Side-chain requirements of a minibinder against a DtxR family regulator

An exposed strand edge offers backbone hydrogen bonds, but a binder that pairs with it must also suit the surrounding side chains. On this bacterial DtxR family transcriptional regulator, those mix hydrophobic groups with charges of both signs. All structures and effects on binding described here come from prediction, not from laboratory measurement.

Target sequence: MWAGYKNYLKRIMSTLSEKADHLLKTIWLMHEKCVIDAESVLSRVPFSERSTIKYLERNGFVSLDNGVLKLLPRGKERAENLIRRHLLAERLLTDVFQVSEAEMTKSACAFEHILSPEVTDSVCTFLGHPPMCPHGHAIPRGPCCAKLSTEVKPVVQRLKDLGVGEEAKIVFITPERNKTLERLALYGVVPGNQIKLEQKHPSYVIKVDETILALETSLCEQIFVKKIFKQNNKK

Starting binder sequence: MIKSIVDIYKNKKYKKKIEKKLKEIEKKYGVKFEIELDEDDEILSIAKVVKSKNKKYSAAIIVSKEDGKVYLYFEGKSKLITDKI

Predicted starting complex, target first:
């Protein structure tokens, strides 16, 4: 078999799967709005995606009976996973990377298709299991969202919100200028390194190894950290 | 206007006040400070402390954008060095 022909077939099947997934998400969203009429649901997507309905039926994701489009359990699960990836990507891009609305919309679609279940759950935990996306849509819950208490807090917080005297590990930094990131790196302010917050007023002061940095407040809003809890002696 | 610590250190009046205050602390605690100047207005000052005997001390020079004053941070406390710039 010609090697280029195999790659061409792979590309065609990937495109079909992406169109089918978009239709499946549309069905899920319309069902959340109590719209189950097949004609109404299919009118919301391009014809090239509508034609994937038979693929969805063959794979047990949906059934079509007397003009009613039914989302089967397997299809509901897949749709919710895809929606969850998309909405968590929006949360990440907005809260963490602080990108424009236009870039968030564009990039969230791309992230949806490449996120694995494990990475998706890690992003969810990292963000503190957010219930809503930036647009106010409910984010489908995943396995990592178990409720063992009445309160869920973000694992990662801004440096500005760290307590004086507390130690933390830097998780990521989102400065507005790349030059700032390079200068921070020179002084050991990089993801993975440990810091201590020494003071907030009259400016933020942090300690990194043997270096003391005084930082402007705006920069402390762009550095994200995970608090380090020292293990207590017990007994 | 936002000023960097480099611009303040180039001003003879402010440099003299800052160095006087640093000398007082160095004499009192038997230490030497190495203060690095950076032109980034988001990184206000950088300091490394050379060990004196068996102790490390922490210091930084702060230009407060809120009041326009210069402070010296030393071991958890900040003291005013100079008036508004």
């Amino acid at each position: 078999m010609w090697a280029g022909y195999k790659n061409y077939l792979k590309r065609i099947m990937s495109t079909l799967s992406e169109k089918a997934d978009h239709l499946l998400k549309t069905i899920w969203l319309m069902h959340e709005k109590c719209v189950i009429d097949a004609e109404s649901v299919l009118s919301r997507v391009p014809f090239s995606e509508r034609s994937t309905i038979k693929y969805l039926e063959r794979n047990g994701f949906v059934s079509l009976d007397n003009g009613v489009l039914k989302l089967l359990p397997r299809g509901k699960e897949r749709a919710e996973n895809l929606i969850r990836r998309h909405l968590l990507a929006e949360r990440l891009l907005t809260d963490v990377f602080q990108v424009s609305e236009a870039e968030m919309t564009k990039s969230a679609c791309a992230f949806e298709h490449i996120l694995s279940p494990e990475v998706t759950d890690s992003v969810c935990t990292f963000l503190g299991h957010p219930p809503m996306c930036p647009h106010g849509h409910a984010i489908p819950r995943g396995p990592c969202c178990a409720k063992l208490s009445t309160e869920v807090k973000p694992v990662v917080q801004r440096l500005k919100d760290l307590g004086v005297g507390e130690e933390a590990k830097i998780v990521f930094i989102t400065p507005e200028r790349n030059k700032t990131l390079e200068r921070l790196a020179l002084y050991g302010v990089v993801p993975g390194n440990q810091i201590k917050l020494e003071q907030k007023h009259p400016s933020y002061v942090i300690k990194v190894d043997e270096t003391i940095l005084a930082l402007e407040t705006s920069l402390c809003e762009q550095i994200f950290v995970k608090k380090i809890f020292k293990q207590n002696n017990k007994k | 206007m936002i000023k960097s610590i480099v611009d303040i250190y180039k001003n003879k009046k402010y440099k003299k006040k800052i160095e006087k205050k640093l000398k007082e602390i160095e004499k009192k605690y038997g230490v030497k400070f190495e203060i690095e100047l950076d032109e980034d207005d988001e990184i206000l000052s950088i300091a490394k402390v050379v060990k004196s005997k068996n102790k490390k001390y922490s210091a930084a020079i702060i230009v407060s954008k809120e009041d326009g004053k210069v402070y010296l941070y030393f071991e958890g406390k900040s003291k005013l060095i100079t008036d508004k710039i």

The binder has 85 residues, so all higher residue numbers belong to the target. Its first strand pairs with target Ile212 and Ala214, the preceding acidic loop faces the helix bearing Arg183 and Tyr187, and later strands cover Pro202. Each variant is compared with its parent, the best design up to that point.

With glutamate in place of Asp38, predicted binding is greatly impaired. The binder's aspartate forms a salt bridge with target Arg183 and a hydrogen bond to Tyr187, whereas the variant cannot be placed reliably on the target. Since the charge is conserved, side-chain length probably matters here.

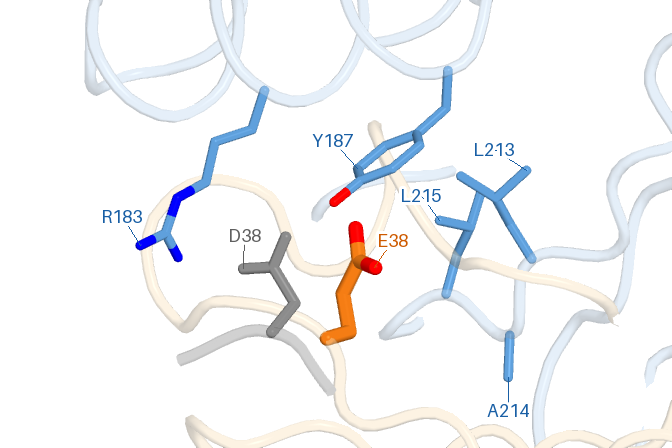
Glutamate (orange) in place of Asp38 (gray), overlaid on the parent's pose, with target residues including Arg183 and Tyr187 in blue. Throughout, dashed lines are the polar contacts of just the one model drawn; the text counts only contacts that most of the models share.

With arginine in place of Glu42, the binder is predicted to outbind the parent by a wide margin. This loop position keeps its hydrogen bonds to target Thr180 and the Glu216 backbone, while adding a salt bridge with Glu176, a hydrogen bond to Gln222 and packing against Glu216. Positive charge seems to suit these glutamates despite the nearby Arg177. This variant becomes the parent.

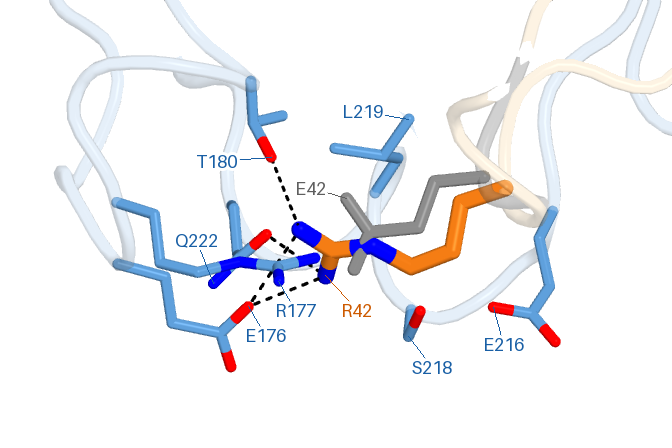
Arginine in place of Glu42, with target Glu176, Arg177, Glu216 and Gln222.

Carrying leucine in place of Ser78, the binder forms a much weaker modelled interaction than the parent. This fifth-strand position still touches target Gln199 and Pro202, but leucine cannot hydrogen-bond to the glutamine, and binder Ser64 loses its bond to the Pro202 backbone. Packing apparently cannot replace these polar contacts.

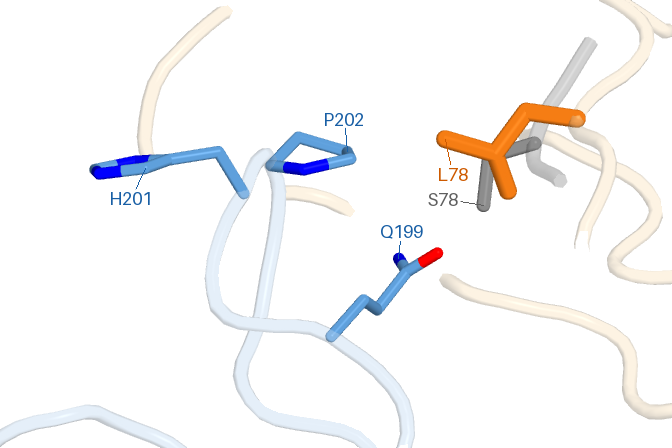
Leucine in place of Ser78, with target Gln199, His201 and Pro202.

For leucine in place of Tyr57, aspartate in place of Glu66 and asparagine in place of Ser78, the prediction is weaker binding. Position 57 has no lasting target contact, and Asn78 preserves the serine's contacts. The shorter Asp66 loses a hydrogen bond to target His201, and binder Tyr73 stops packing against Glu198. Either loss may contribute, but the substitutions are not separated.

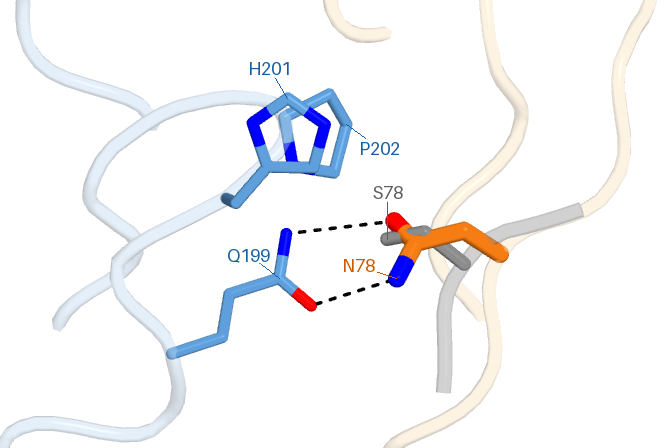
Asparagine in place of Ser78, with target Gln199, His201 and Pro202.

With glycine in place of Ser45, glutamine in place of Lys56 and asparagine in place of Ser78, predicted binding is improved. Gly45, in the pairing strand, gives up packing and bonds backbone to backbone with target Ala214. Gln56 trades a salt bridge with Glu210 for a hydrogen bond to Lys207, and Asn78 retains the bond to Gln199. Binder Ile46 gains packing against Tyr187 and Thr211, perhaps because the strand settles differently. No substitution can be credited alone, and all three pass into the new parent.

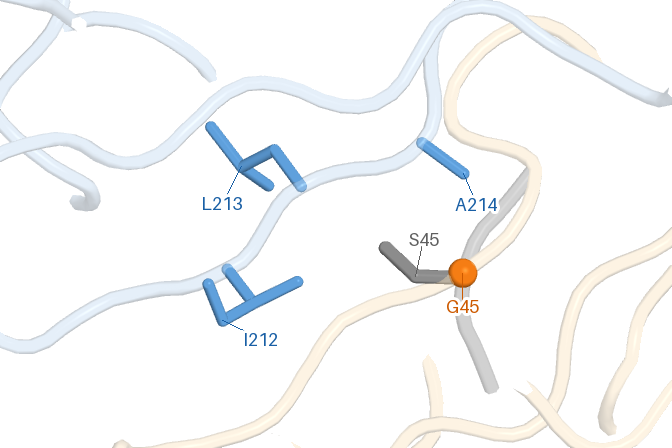
Glycine in place of Ser45, with target Ile212, Leu213 and Ala214.

With histidine in place of Ser64, the binder is expected to fall far short of the parent. This third-strand position keeps its hydrogen bond and packing with target Pro202, but binder Ile62 loses contact with that proline, Ile43 with Arg183, and Ile46 with Thr211. The bulkier ring may shift the whole sheet.

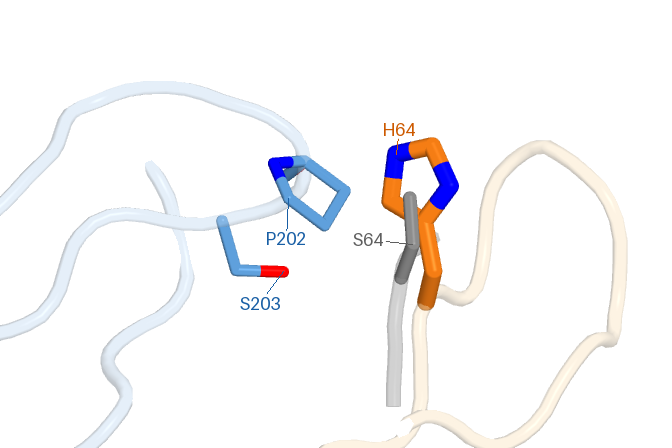
Histidine in place of Ser64, with target Pro202 and Ser203.

Carrying phenylalanine in place of Tyr9, proline in place of Asp41 and glutamine in place of Leu44, the binder forms a modelled interaction that roughly matches the parent's. Positions 9 and 41 make no persistent target contact. Gln44 keeps the leucine's contacts and adds a hydrogen bond to target Ser203, while binder Val63 loses its own bond there and Glu66 moves from His201 to Thr217. Gains and losses may cancel, and the parent is retained.

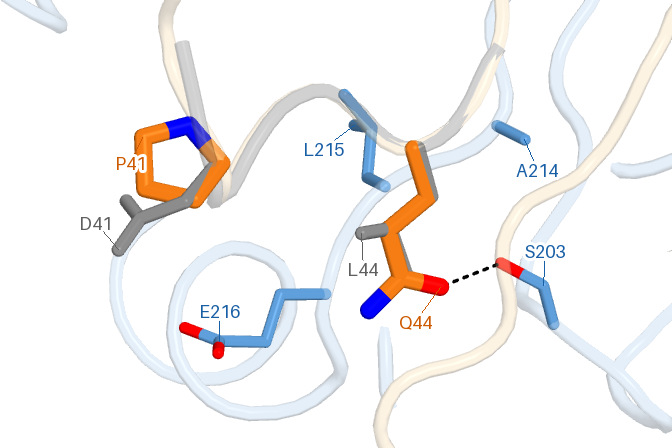
Glutamine in place of Leu44 and proline in place of Asp41, with target Ser203, Ala214, Leu215 and Glu216.

For threonine in place of Ile62, leucine in place of Tyr73 and tyrosine in place of Asn78, the prediction is much weaker binding. In the parent, these strand residues cover a largely hydrophobic patch including target Pro202, Val205 and Ile212, and Asn78 bonds to Gln199. The variant has no dependable binding mode, so the damage cannot be traced to one substitution.

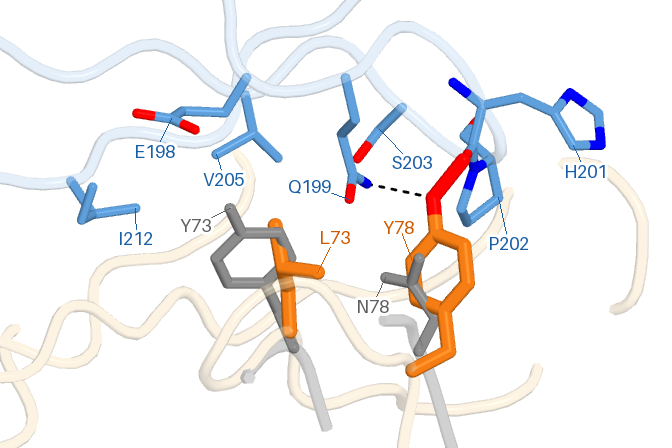
Tyrosine in place of Asn78 and leucine in place of Tyr73, with target Gln199, Pro202, Val205 and Ile212.

With glycine in place of Arg42, predicted binding is severely impaired. The backbone bond to target Glu216 survives, but the Glu176 salt bridge and the packing against Glu216 and Leu219 disappear. This suggests that the side chain supplies much of the position's value.

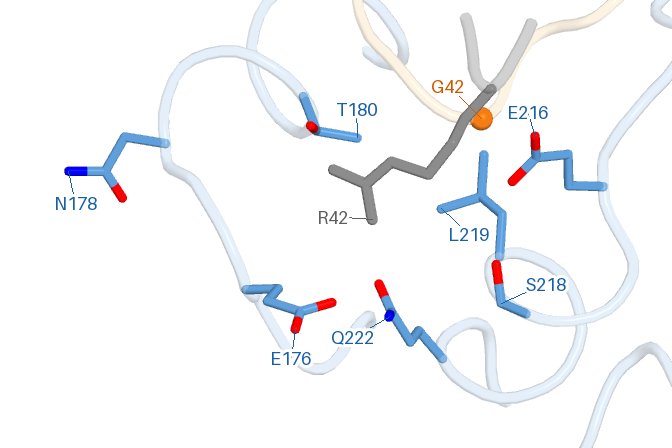
Glycine in place of Arg42, with target Glu176, Glu216 and Leu219.

With leucine alone in place of Tyr57, the binder is predicted to roughly match the parent, which is kept. Neither side chain at this third-strand position engages the target consistently. The earlier loss involving Leu57 therefore probably arises from its companions, perhaps Asp66.

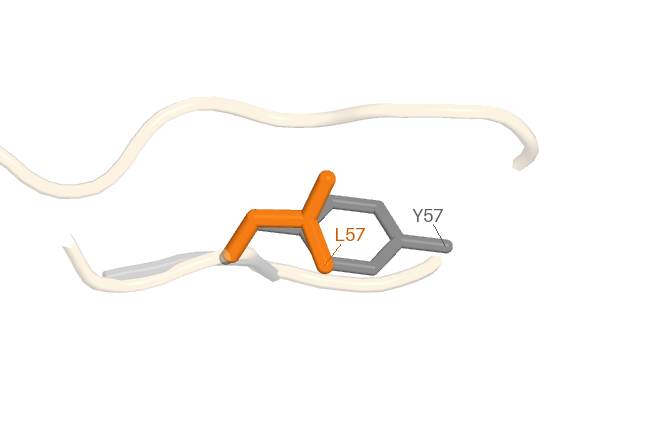
Leucine in place of Tyr57, with no target residue near enough to show.

Carrying tyrosine in place of Arg42 and arginine in place of both Glu66 and Tyr73, the binder forms a far weaker computed interaction. Tyr42 exchanges the salt bridge with target Glu176 for a hydrogen bond, and Arg66 loses His201. Arg73 gains a salt bridge with Asp209 but abandons Gln199, Val205 and Ile212. The new charge pair apparently cannot offset these combined losses.

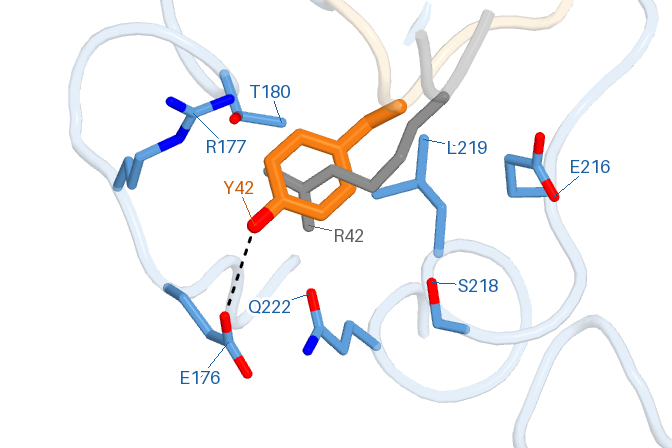
Tyrosine in place of Arg42, with target Glu176, Arg177, Thr180 and Glu216.

For glutamine alone in place of Leu44, the prediction is weaker binding. This first-strand position again gains a hydrogen bond to target Ser203, while binder Val63 loses its backbone bond there and Ile62 leaves Pro202. Glutamine may displace a more useful contact, a cost that its two companion substitutions seem to offset in the earlier variant.

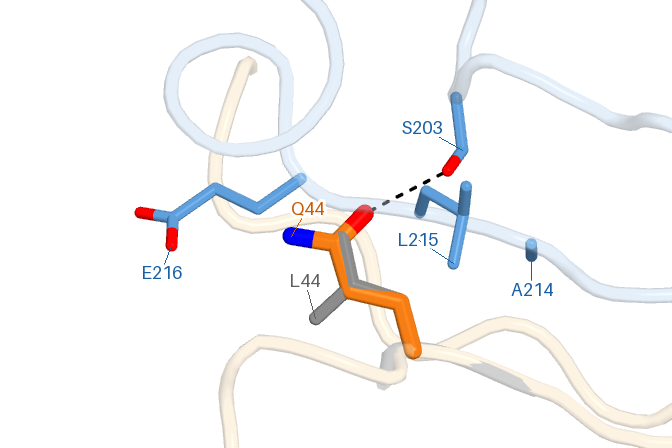
Glutamine in place of Leu44, with target Ser203, Ala214, Leu215 and Glu216.

With valine in place of Ile43, glycine in place of Leu44 and phenylalanine in place of Tyr71, modelled binding is greatly impaired. Val43 touches target Leu215 instead of Arg183 and Tyr187, Gly44 loses the leucine's packing, and Phe71 stays against Pro202. Backbone bonds from binder Gly45 to Ala214 and from Ala47 to Ile212 also vanish, suggesting that the larger side chains help hold the strands together.

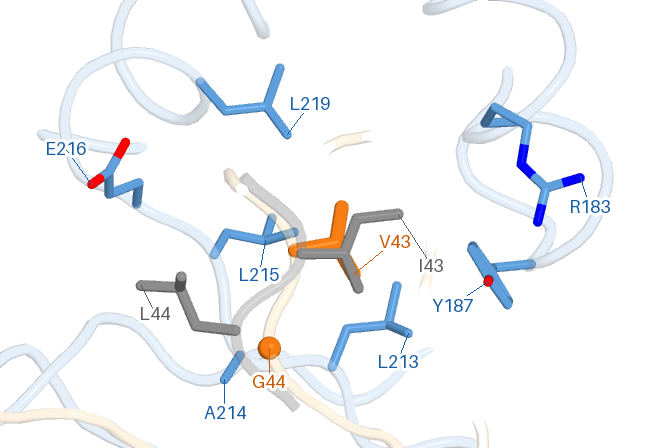
Valine in place of Ile43 and glycine in place of Leu44, with target Arg183, Tyr187, Ala214 and Leu215.

With asparagine in place of Ser4, the binder is expected to perform about as well as the parent. This loop position near the amino terminus has no lasting target contact in either form, and the substitution is not kept.

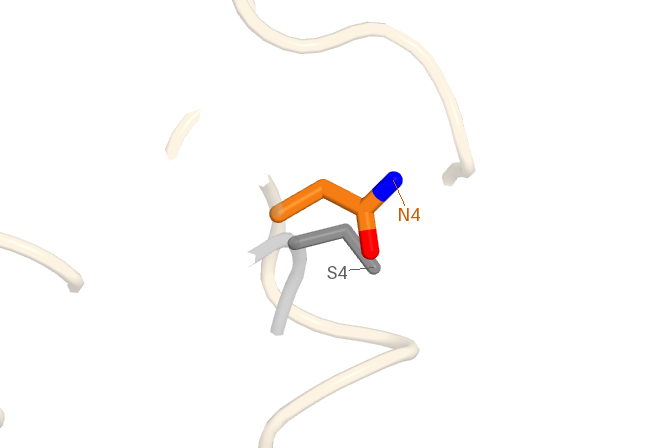
Asparagine in place of Ser4, with no target residue close enough to draw.

Carrying methionine in place of Ile43, leucine in place of Ile46 and histidine in place of Tyr71, the binder forms a much weaker predicted interaction. Met43 leaves target Arg183 but reaches Leu184, Leu213 and Leu215, Leu46 loses Thr211, and His71 remains on Pro202. Binder Val49 loses its backbone bond to Glu210, and Ile62 its contact with Pro202. The added hydrophobic contact may come at the expense of fit elsewhere.

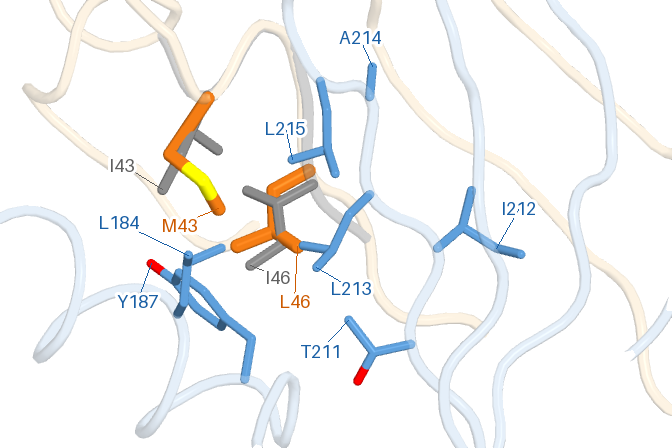
Methionine in place of Ile43 and leucine in place of Ile46, with target Leu184, Tyr187, Thr211, Leu213 and Leu215.

For aspartate in place of Arg42, valine in place of Leu44 and leucine in place of Glu66, the prediction is far weaker binding. Asp42 pairs with target Arg177 instead of Glu176, Val44 preserves the leucine's contacts, and Leu66 loses the His201 bond and only grazes Pro202 and Thr217. The result fits a preference for arginine at position 42, although that substitution is not isolated.

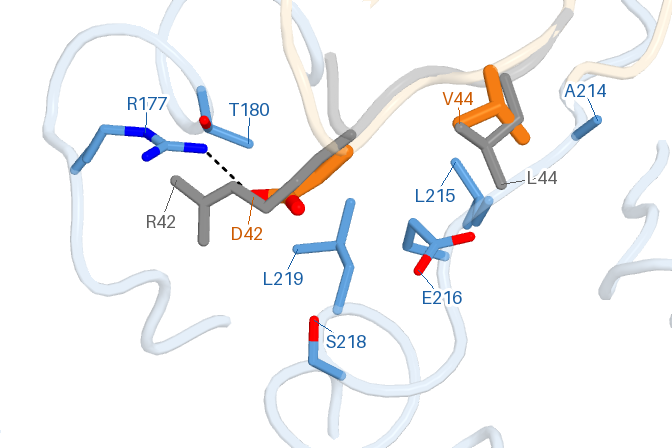
Aspartate in place of Arg42 and valine in place of Leu44, with target Arg177, Ala214, Glu216 and Leu219.

With proline alone in place of Asp41, predicted binding is essentially unchanged, and the parent is retained. The aspartate pairs with target Arg177 in the starting design but has no persistent contact in the parent, which may explain why the loop tolerates its removal.

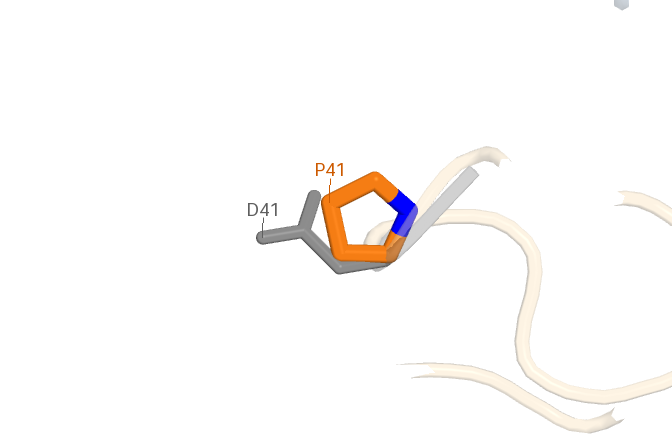
Proline in place of Asp41, with no target residue near enough to appear.

The best design overall carries arginine in place of Glu42, glycine in place of Ser45, glutamine in place of Lys56 and asparagine in place of Ser78. It is predicted to bind far better than the starting design, through a confidently modelled interface.

Final binder sequence: MIKSIVDIYKNKKYKKKIEKKLKEIEKKYGVKFEIELDEDDRILGIAKVVKSKNKQYSAAIIVSKEDGKVYLYFEGKNKLITDKI

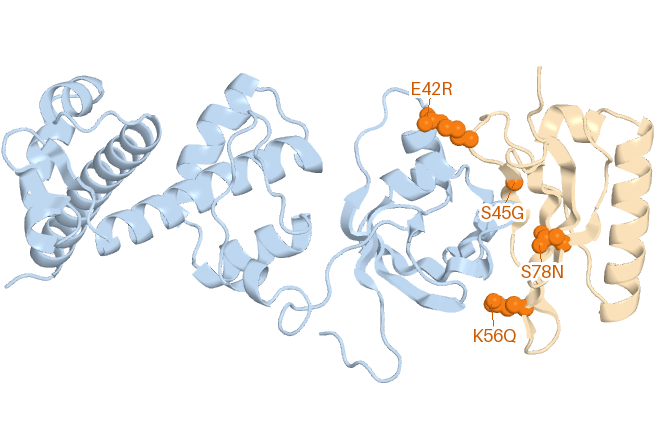
The final complex, with the target pale blue, the binder pale orange and side chains that differ from the start as orange spheres.

The predictions favor a binder whose residues 42 to 49 pair with the target backbone from Glu210 to Glu216. The clearest side-chain preferences are arginine at position 42, reaching target Glu176 and Leu219, and a short aspartate at 38, meeting Arg183 and Tyr187. Hydrophobic Ile43, Leu44 and Ile46 support the pairing, while Ile62, Tyr71 and Tyr73 cover the patch around target Pro202 and Val205, though only Leu44 among these is varied alone. At the edge of that patch, the predictions favor small polar residues, serine at 64 and serine or asparagine at 78, and possibly glutamate at 66. Gly45, Gln56 and Asn78 are favored as a group, and positions 4, 41 and 57 tolerate the substitutions tried. The predictions argue against lengthening Asp38, replacing Arg42, or placing glutamine at 44, a bulky ring at 64 or a hydrophobic residue at 78, and against new contacts that cost existing backbone hydrogen bonds.